# Tuning a minibinder against a BrnT family toxin

The target is a bacterial BrnT family toxin.

Target sequence: MDFEFEWDLEKAGRNIDKHGIAFEEAATLFAIDPNSITLLDPRGDFGEERYIEIGFSDRGRLLVVVYTERNECIRIISARRPTPQEARHYDQG

Starting binder sequence: NNSLPTLEEIRESNVNPLETIKEILENRPGFSKETVEEQYQALLEAYKKEKADMSAKEILKLAAFALAIKRWLRSQ

Structure prediction before any mutation:
């Protein structure tokens, strides 16, 4: 069942170093926040659309997760804490 | 009577979550936005009760099923 979520291990390590967020935690957002917001990421490139999900992880913190969808899998690219503006956007819906 | 997978069925399953939810919701009659929302909420409540006993792999599998359901709900 490894194809439900995937990521590059080197990027996952850098994300922890830079943002303090494990991609395993980021993935829980998709399971537990029924009110998460999905946006198209305008920074998507050649033939691969990127999405942004804003919502709460199972550790109770609000995250911004950038991902793509490939072959019925979710590929996590980055995860960070929101800006205050993004947090207000989530609260407003 | 048609239903979405329960948490126990998800934990025991070896199938592709996105493909499975798409196949169920597109090919079986009797699903409305309201009934799917009810079953999604039941899944979340089961997760709250069982998460301490779930492996990381099981939690990630649930996350993929939940995502597929949320996407269908948004498309209605």

All structures and binding effects here are computed rather than measured, and they may be mistaken.

## 1. A63K/K70E

With A63K/K70E, predicted affinity is lower than for the starting design. Binder Ala63 originally sits against the target's Phe5, Phe30 and Ala31, while Lys70 hydrogen-bonds to target Ser36 and the Asp33 backbone. The variant cannot be placed reliably, but a long, charged side chain probably suits that hydrophobic patch poorly, and the charge reversal at 70 may also cost.

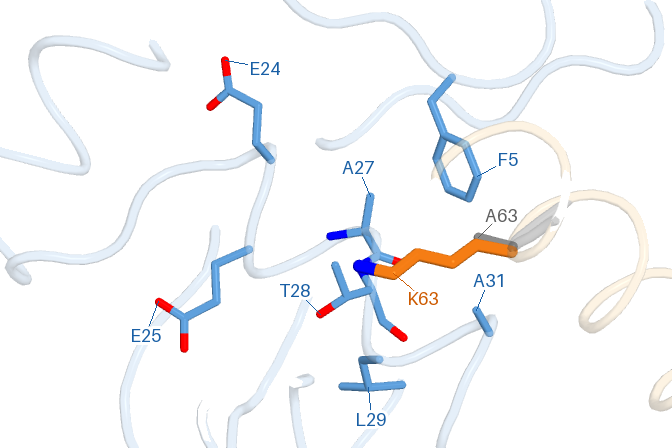
A63K overlaid on the earlier pose, with the old side chain gray, the new one orange, and target residues including Phe5 and Ala31 blue. Here and below, any dashes link polar atoms that lie close in one sampled model; the text counts only contacts that most of the models share.

## 2. N14L/A64Y

The N14L/A64Y design is expected to be a weaker binder than the start. Binder Asn14, in a loop, has no steady contact, whereas Ala64, in helix 4, touches target Glu4 and Phe5. The new contacts are uncertain, though tyrosine may need more room than alanine leaves.

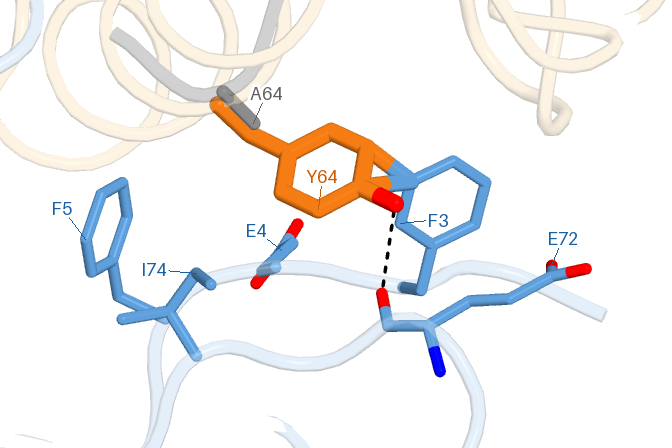
A64Y beside target Phe3, Glu4 and Phe5.

## 3. Y40V/A63Y

Y40V/A63Y is computed to be unfavorable relative to the start. No dependable pose emerges. Valine may fall short of target Pro34, which binder Tyr40 reaches from helix 3, and tyrosine at 63 may crowd the target's phenylalanines.

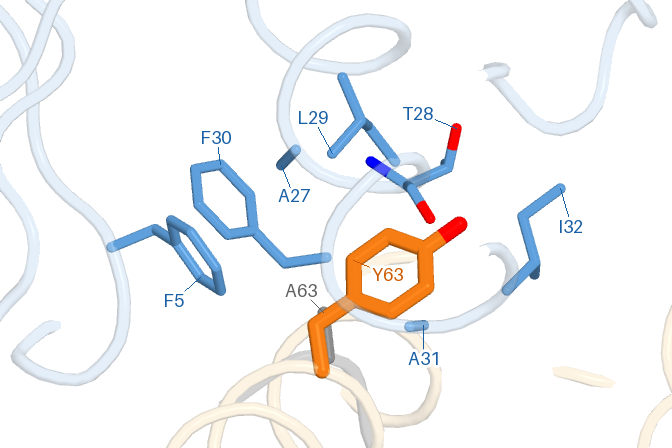
A63Y overlaid on the earlier pose, near target Phe5, Phe30 and Ala31.

## 4. K57R/A64S

K57R/A64S leaves predicted affinity about the same, so the start remains the running best. Binder Lys57 has no steady partner, and arginine keeps its charge. Serine is only a little larger than Ala64 and may still fit beside target Glu4 and Phe5, although its placement is uncertain.

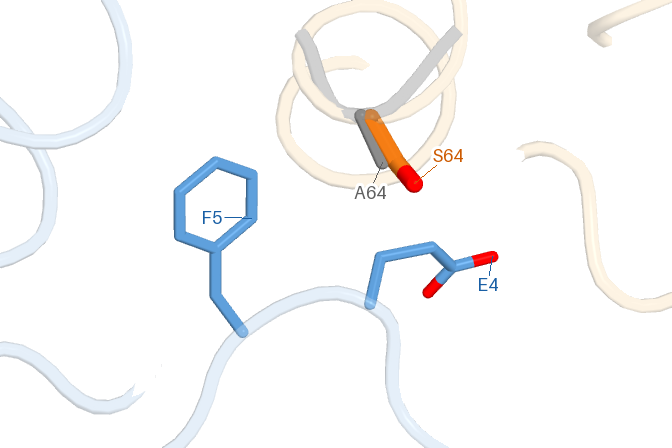
A64S with target Glu4 and Phe5.

## 5. N16D/I59Q

By the model, N16D/I59Q is less likely to bind than the start. The binder's loop residue Asn16 lies against target Glu72, so aspartate could introduce repulsion. Binder Ile59 only grazes target Thr28. Without a trustworthy pose, neither mutation can be singled out.

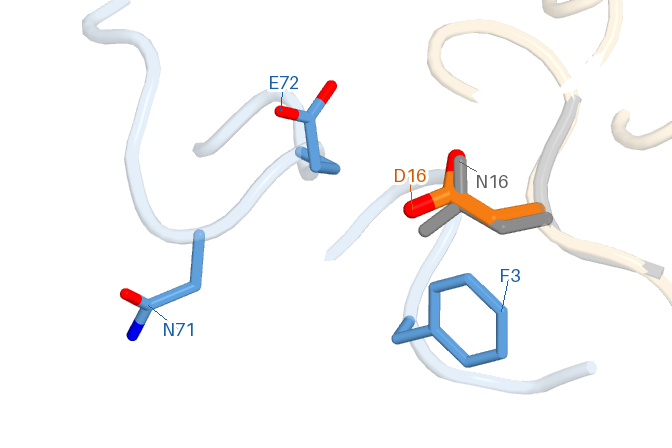
N16D overlaid on the earlier pose, near target Phe3, Asn71 and Glu72.

## 6. L60Y

L60Y alone lowers predicted affinity. In the running best, Leu60 of helix 4 rests on the target's Phe5 and Trp7. Where tyrosine would settle is unclear, but its rigid ring and polar hydroxyl may fit these aromatic neighbors less well than leucine does.

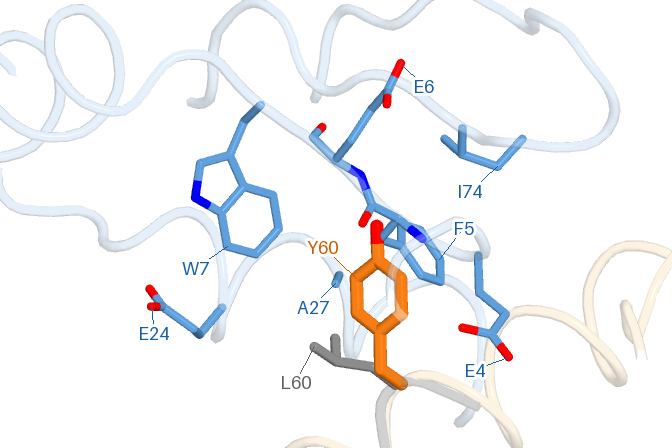
L60Y overlaid on the earlier pose, near target Phe5 and Trp7.

## 7. Y40L/L67Q

A weaker binder than the start is expected from Y40L/L67Q. Binder Leu67 covers target Phe30 and Ile74, a nonpolar surface that offers little to glutamine's amide. The new arrangement is unresolved, and losing the Tyr40 ring against target Pro34 could contribute too.

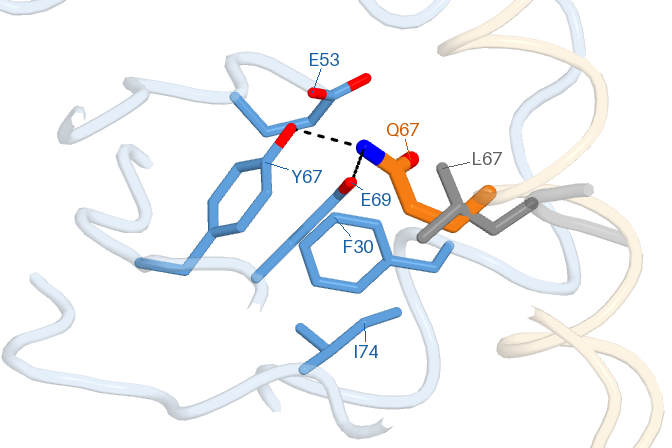
L67Q among target Phe30, Tyr67 and Ile74.

## 8. L44F/K57E

With L44F/K57E, predicted affinity is higher, and this design becomes the running best. In binder helix 3, Leu44 touches target Ile32 and Pro34; phenylalanine keeps both and adds Ala31 and Asp33. Binder Glu57 lands near the like-charged target Asp2, so the broader ring seems the likelier cause, though the mutations are not tested separately.

Elsewhere, binder Leu18, Ile59 and Leu67 gain packing against target Cys73, Thr28 and Tyr67, respectively. Binder Ala66 leaves target Ala31, Lys70 loses its hydrogen bond to the target's Asp33 backbone, and Arg74 loses its bond to the target's Ser36 side chain.

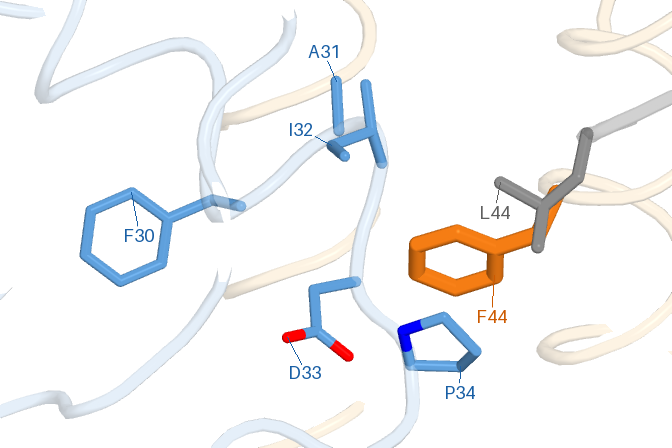
L44F beside target Ala31, Ile32, Asp33 and Pro34.

## 9. F44L/L67I

F44L/L67I is computed to be strongly unfavorable against the new running best. Restoring leucine presumably gives up the wider contact around target Ile32. Isoleucine branches closer to the backbone than Leu67 and may meet target Phe30, Tyr67 and Ile74 less snugly. No reliable structure confirms either idea.

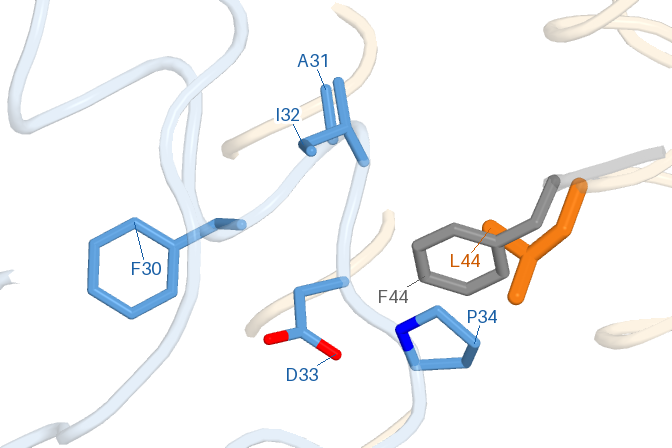
F44L overlaid on the earlier pose, near target Ala31, Ile32 and Pro34.

## 10. L62R/R71L

Predicted affinity is much lower with L62R/R71L. In the running best, Leu62 touches target Ala31, while Arg71 lies against target Tyr51 and forms a salt bridge with Glu69. The variant's pose is uncertain, but leucine cannot make that bridge, and arginine would bring charge to a nonpolar contact.

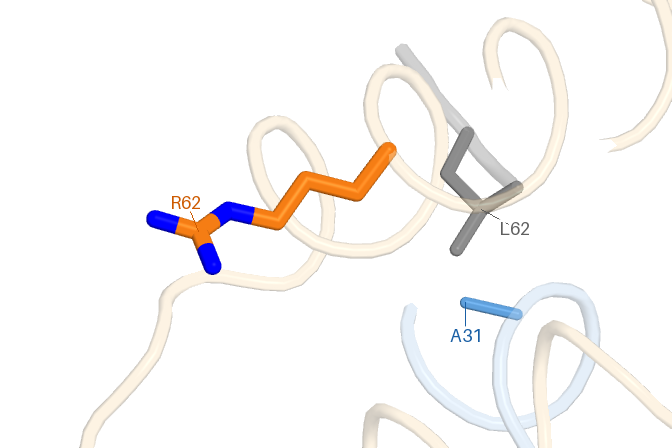
L62R overlaid on the earlier pose, near target Ala31.

## 11. Y40V/A63F

The model finds Y40V/A63F far less likely to bind than the running best, and cannot place it with confidence. Even a purely hydrophobic ring may be too large for Ala63's spot against target Phe5, Phe30 and Ala31. However, both aromatic replacements at 63 come with Y40V, so lost packing on target Pro34 could also explain them.

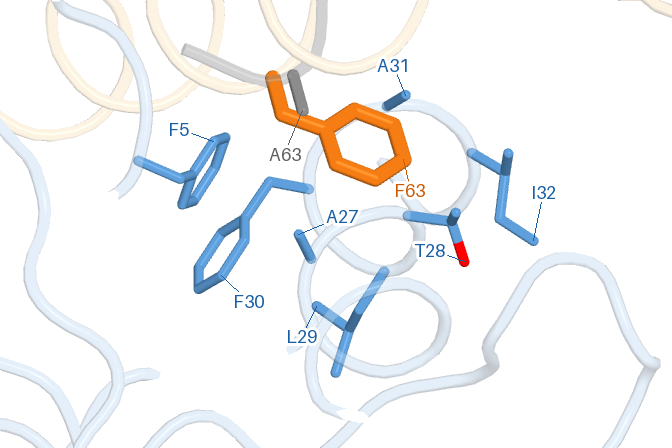
A63F overlaid on the earlier pose, near target Phe5, Phe30 and Ala31.

## 12. L67K/R71K

L67K/R71K is expected to give a much weaker binder. Its contacts are undetermined, but lysine at 67 would put charge against target Phe30 and Ile74. Lysine at 71 stays positive, yet lacks the flat guanidinium group that arginine offers target Glu69.

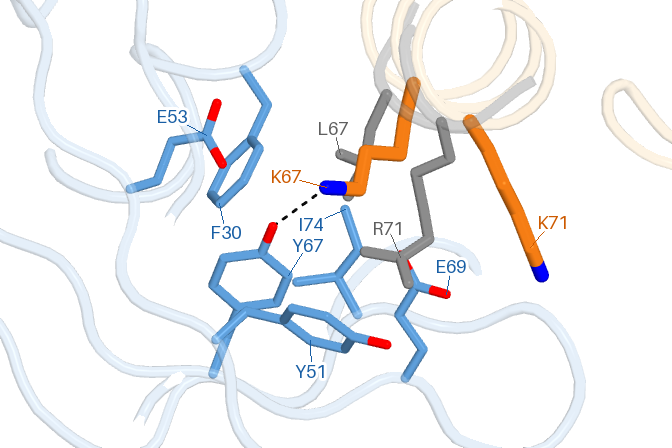
L67K/R71K with target Phe30, Tyr67, Glu69 and Ile74.

## 13. L18V

The single mutation L18V is computed to be unfavorable. From binder helix 2, Leu18 reaches target Glu69, Glu72, Cys73 and Ile74. The shorter valine probably cannot span this surface and is less suited to a helix, although the model settles on no clear pose.

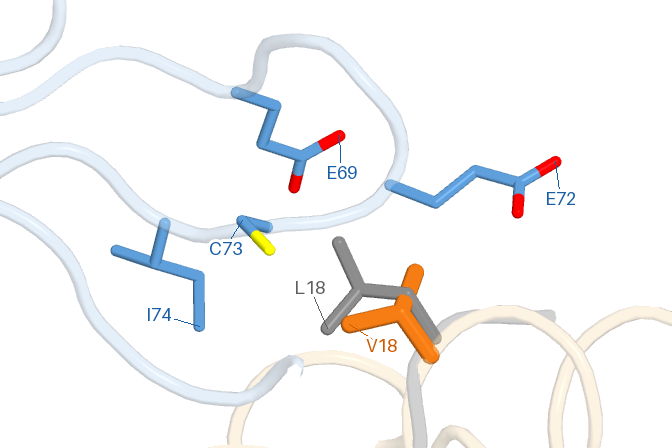
L18V overlaid on the earlier pose, near target Glu69, Glu72, Cys73 and Ile74.

## 14. E23S/S32T

E23S/S32T is expected to make a stronger binder, and joins L44F/K57E in the running best. Neither binder position, 23 in helix 2 or 32 in a loop, touches the target steadily before or after. The contacts do not explain this gain.

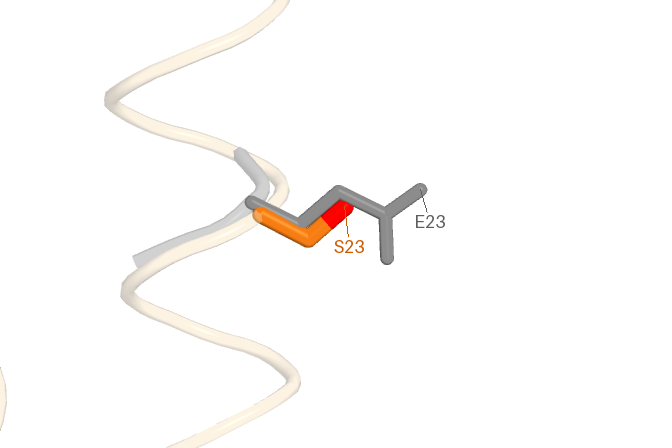
E23S, with no target residue close enough to be drawn.

## 15. R71A

R71A sharply lowers predicted affinity relative to the updated running best. Alanine cannot replace the salt bridge from binder Arg71 to target Glu69, and no convincing pose remains. Because this mutation comes alone, it isolates the importance of Arg71, most plausibly through that charge pair.

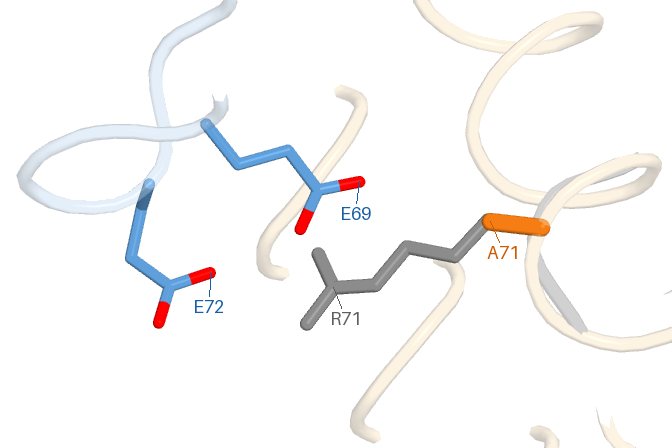
R71A with target Glu69 and Glu72.

## 16. L18I/K70L

By the model, L18I/K70L is much less likely to bind. In the running best, Lys70 hydrogen-bonds to target Ser36 and pairs with Glu53, and a leucine side chain can do neither. Isoleucine at 18 may also disturb packing on target Glu72, Cys73 and Ile74, but the new geometry is unknown.

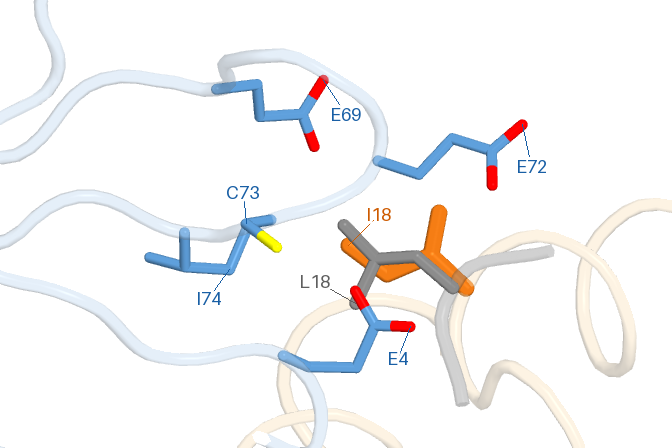
L18I beside target Glu72, Cys73 and Ile74.

## 17. I59Y/A63V

For I59Y/A63V, predicted affinity is far lower. Binder Ile59 only brushes target Thr28 and Ala31, while Ala63 nestles against target Phe5, Phe30 and Ala31. Both mutations add bulk, so crowding is a reasonable guess in the absence of a reliable pose.

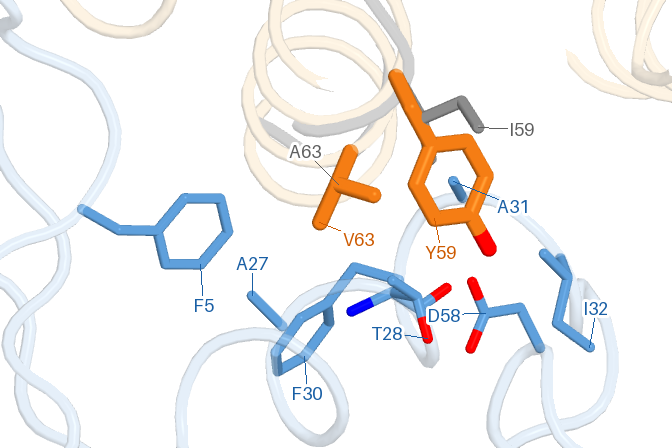
I59Y/A63V overlaid on the earlier pose, near target Phe5, Thr28, Phe30 and Ala31.

## 18. E19R

E19R is computed to be favorable and is carried into the running best. In binder helix 2, Glu19 lies against target Glu72, acid beside acid. Arginine keeps the contact and adds a salt bridge, which likely explains the gain, even as binder Asn16 loses touch with target Phe3.

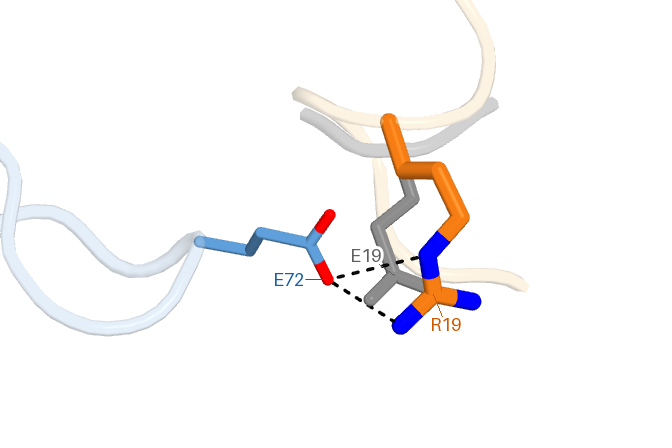
E19R with target Glu72.

## What this target wants from a binder

The overall best design carries E19R/E23S/S32T/L44F/K57E. Its predicted affinity is far higher than the start's, and its interface is modelled with confidence.

Final sequence: NNSLPTLEEIRESNVNPLRTIKSILENRPGFTKETVEEQYQALFEAYKKEKADMSAEEILKLAAFALAIKRWLRSQ

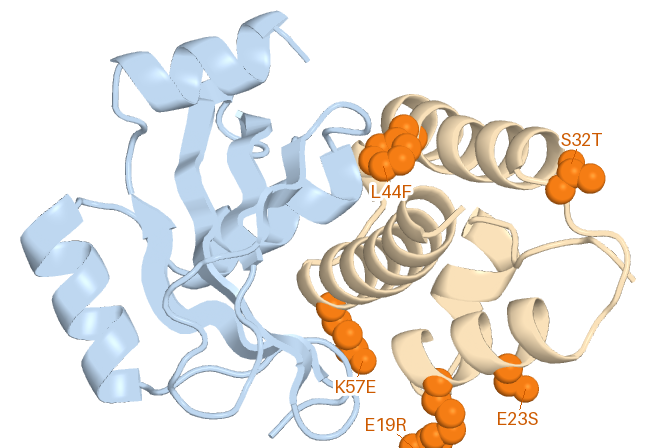
The whole final complex, with the target pale blue, the binder pale orange, and side chains that differ from the start as orange spheres.

The predictions favor a closely fitted hydrophobic center. On binder helix 4, that means leucine at 60 against target Phe5, a small alanine at 63 against Phe5, Phe30 and Ala31, and leucine at 67 against Phe30, Tyr67 and Ile74. Binder Leu18 supplies reach toward target Cys73 and Ile74, while the aromatic binder residues Tyr40 and Phe44 cover target Pro34 and, for Phe44, the stretch back to Ala31.

Around that center, the model prefers positive side chains facing the target's acids: binder Arg19 with Glu72, Lys70 with Glu53, and Arg71 with Glu69.

Single mutations argue against valine at binder position 18, tyrosine at 60 and alanine at 71. Paired mutations suggest, less firmly, avoiding bulk at 63 and 64, polar or charged groups at 67, and loss of the positive charge at 70.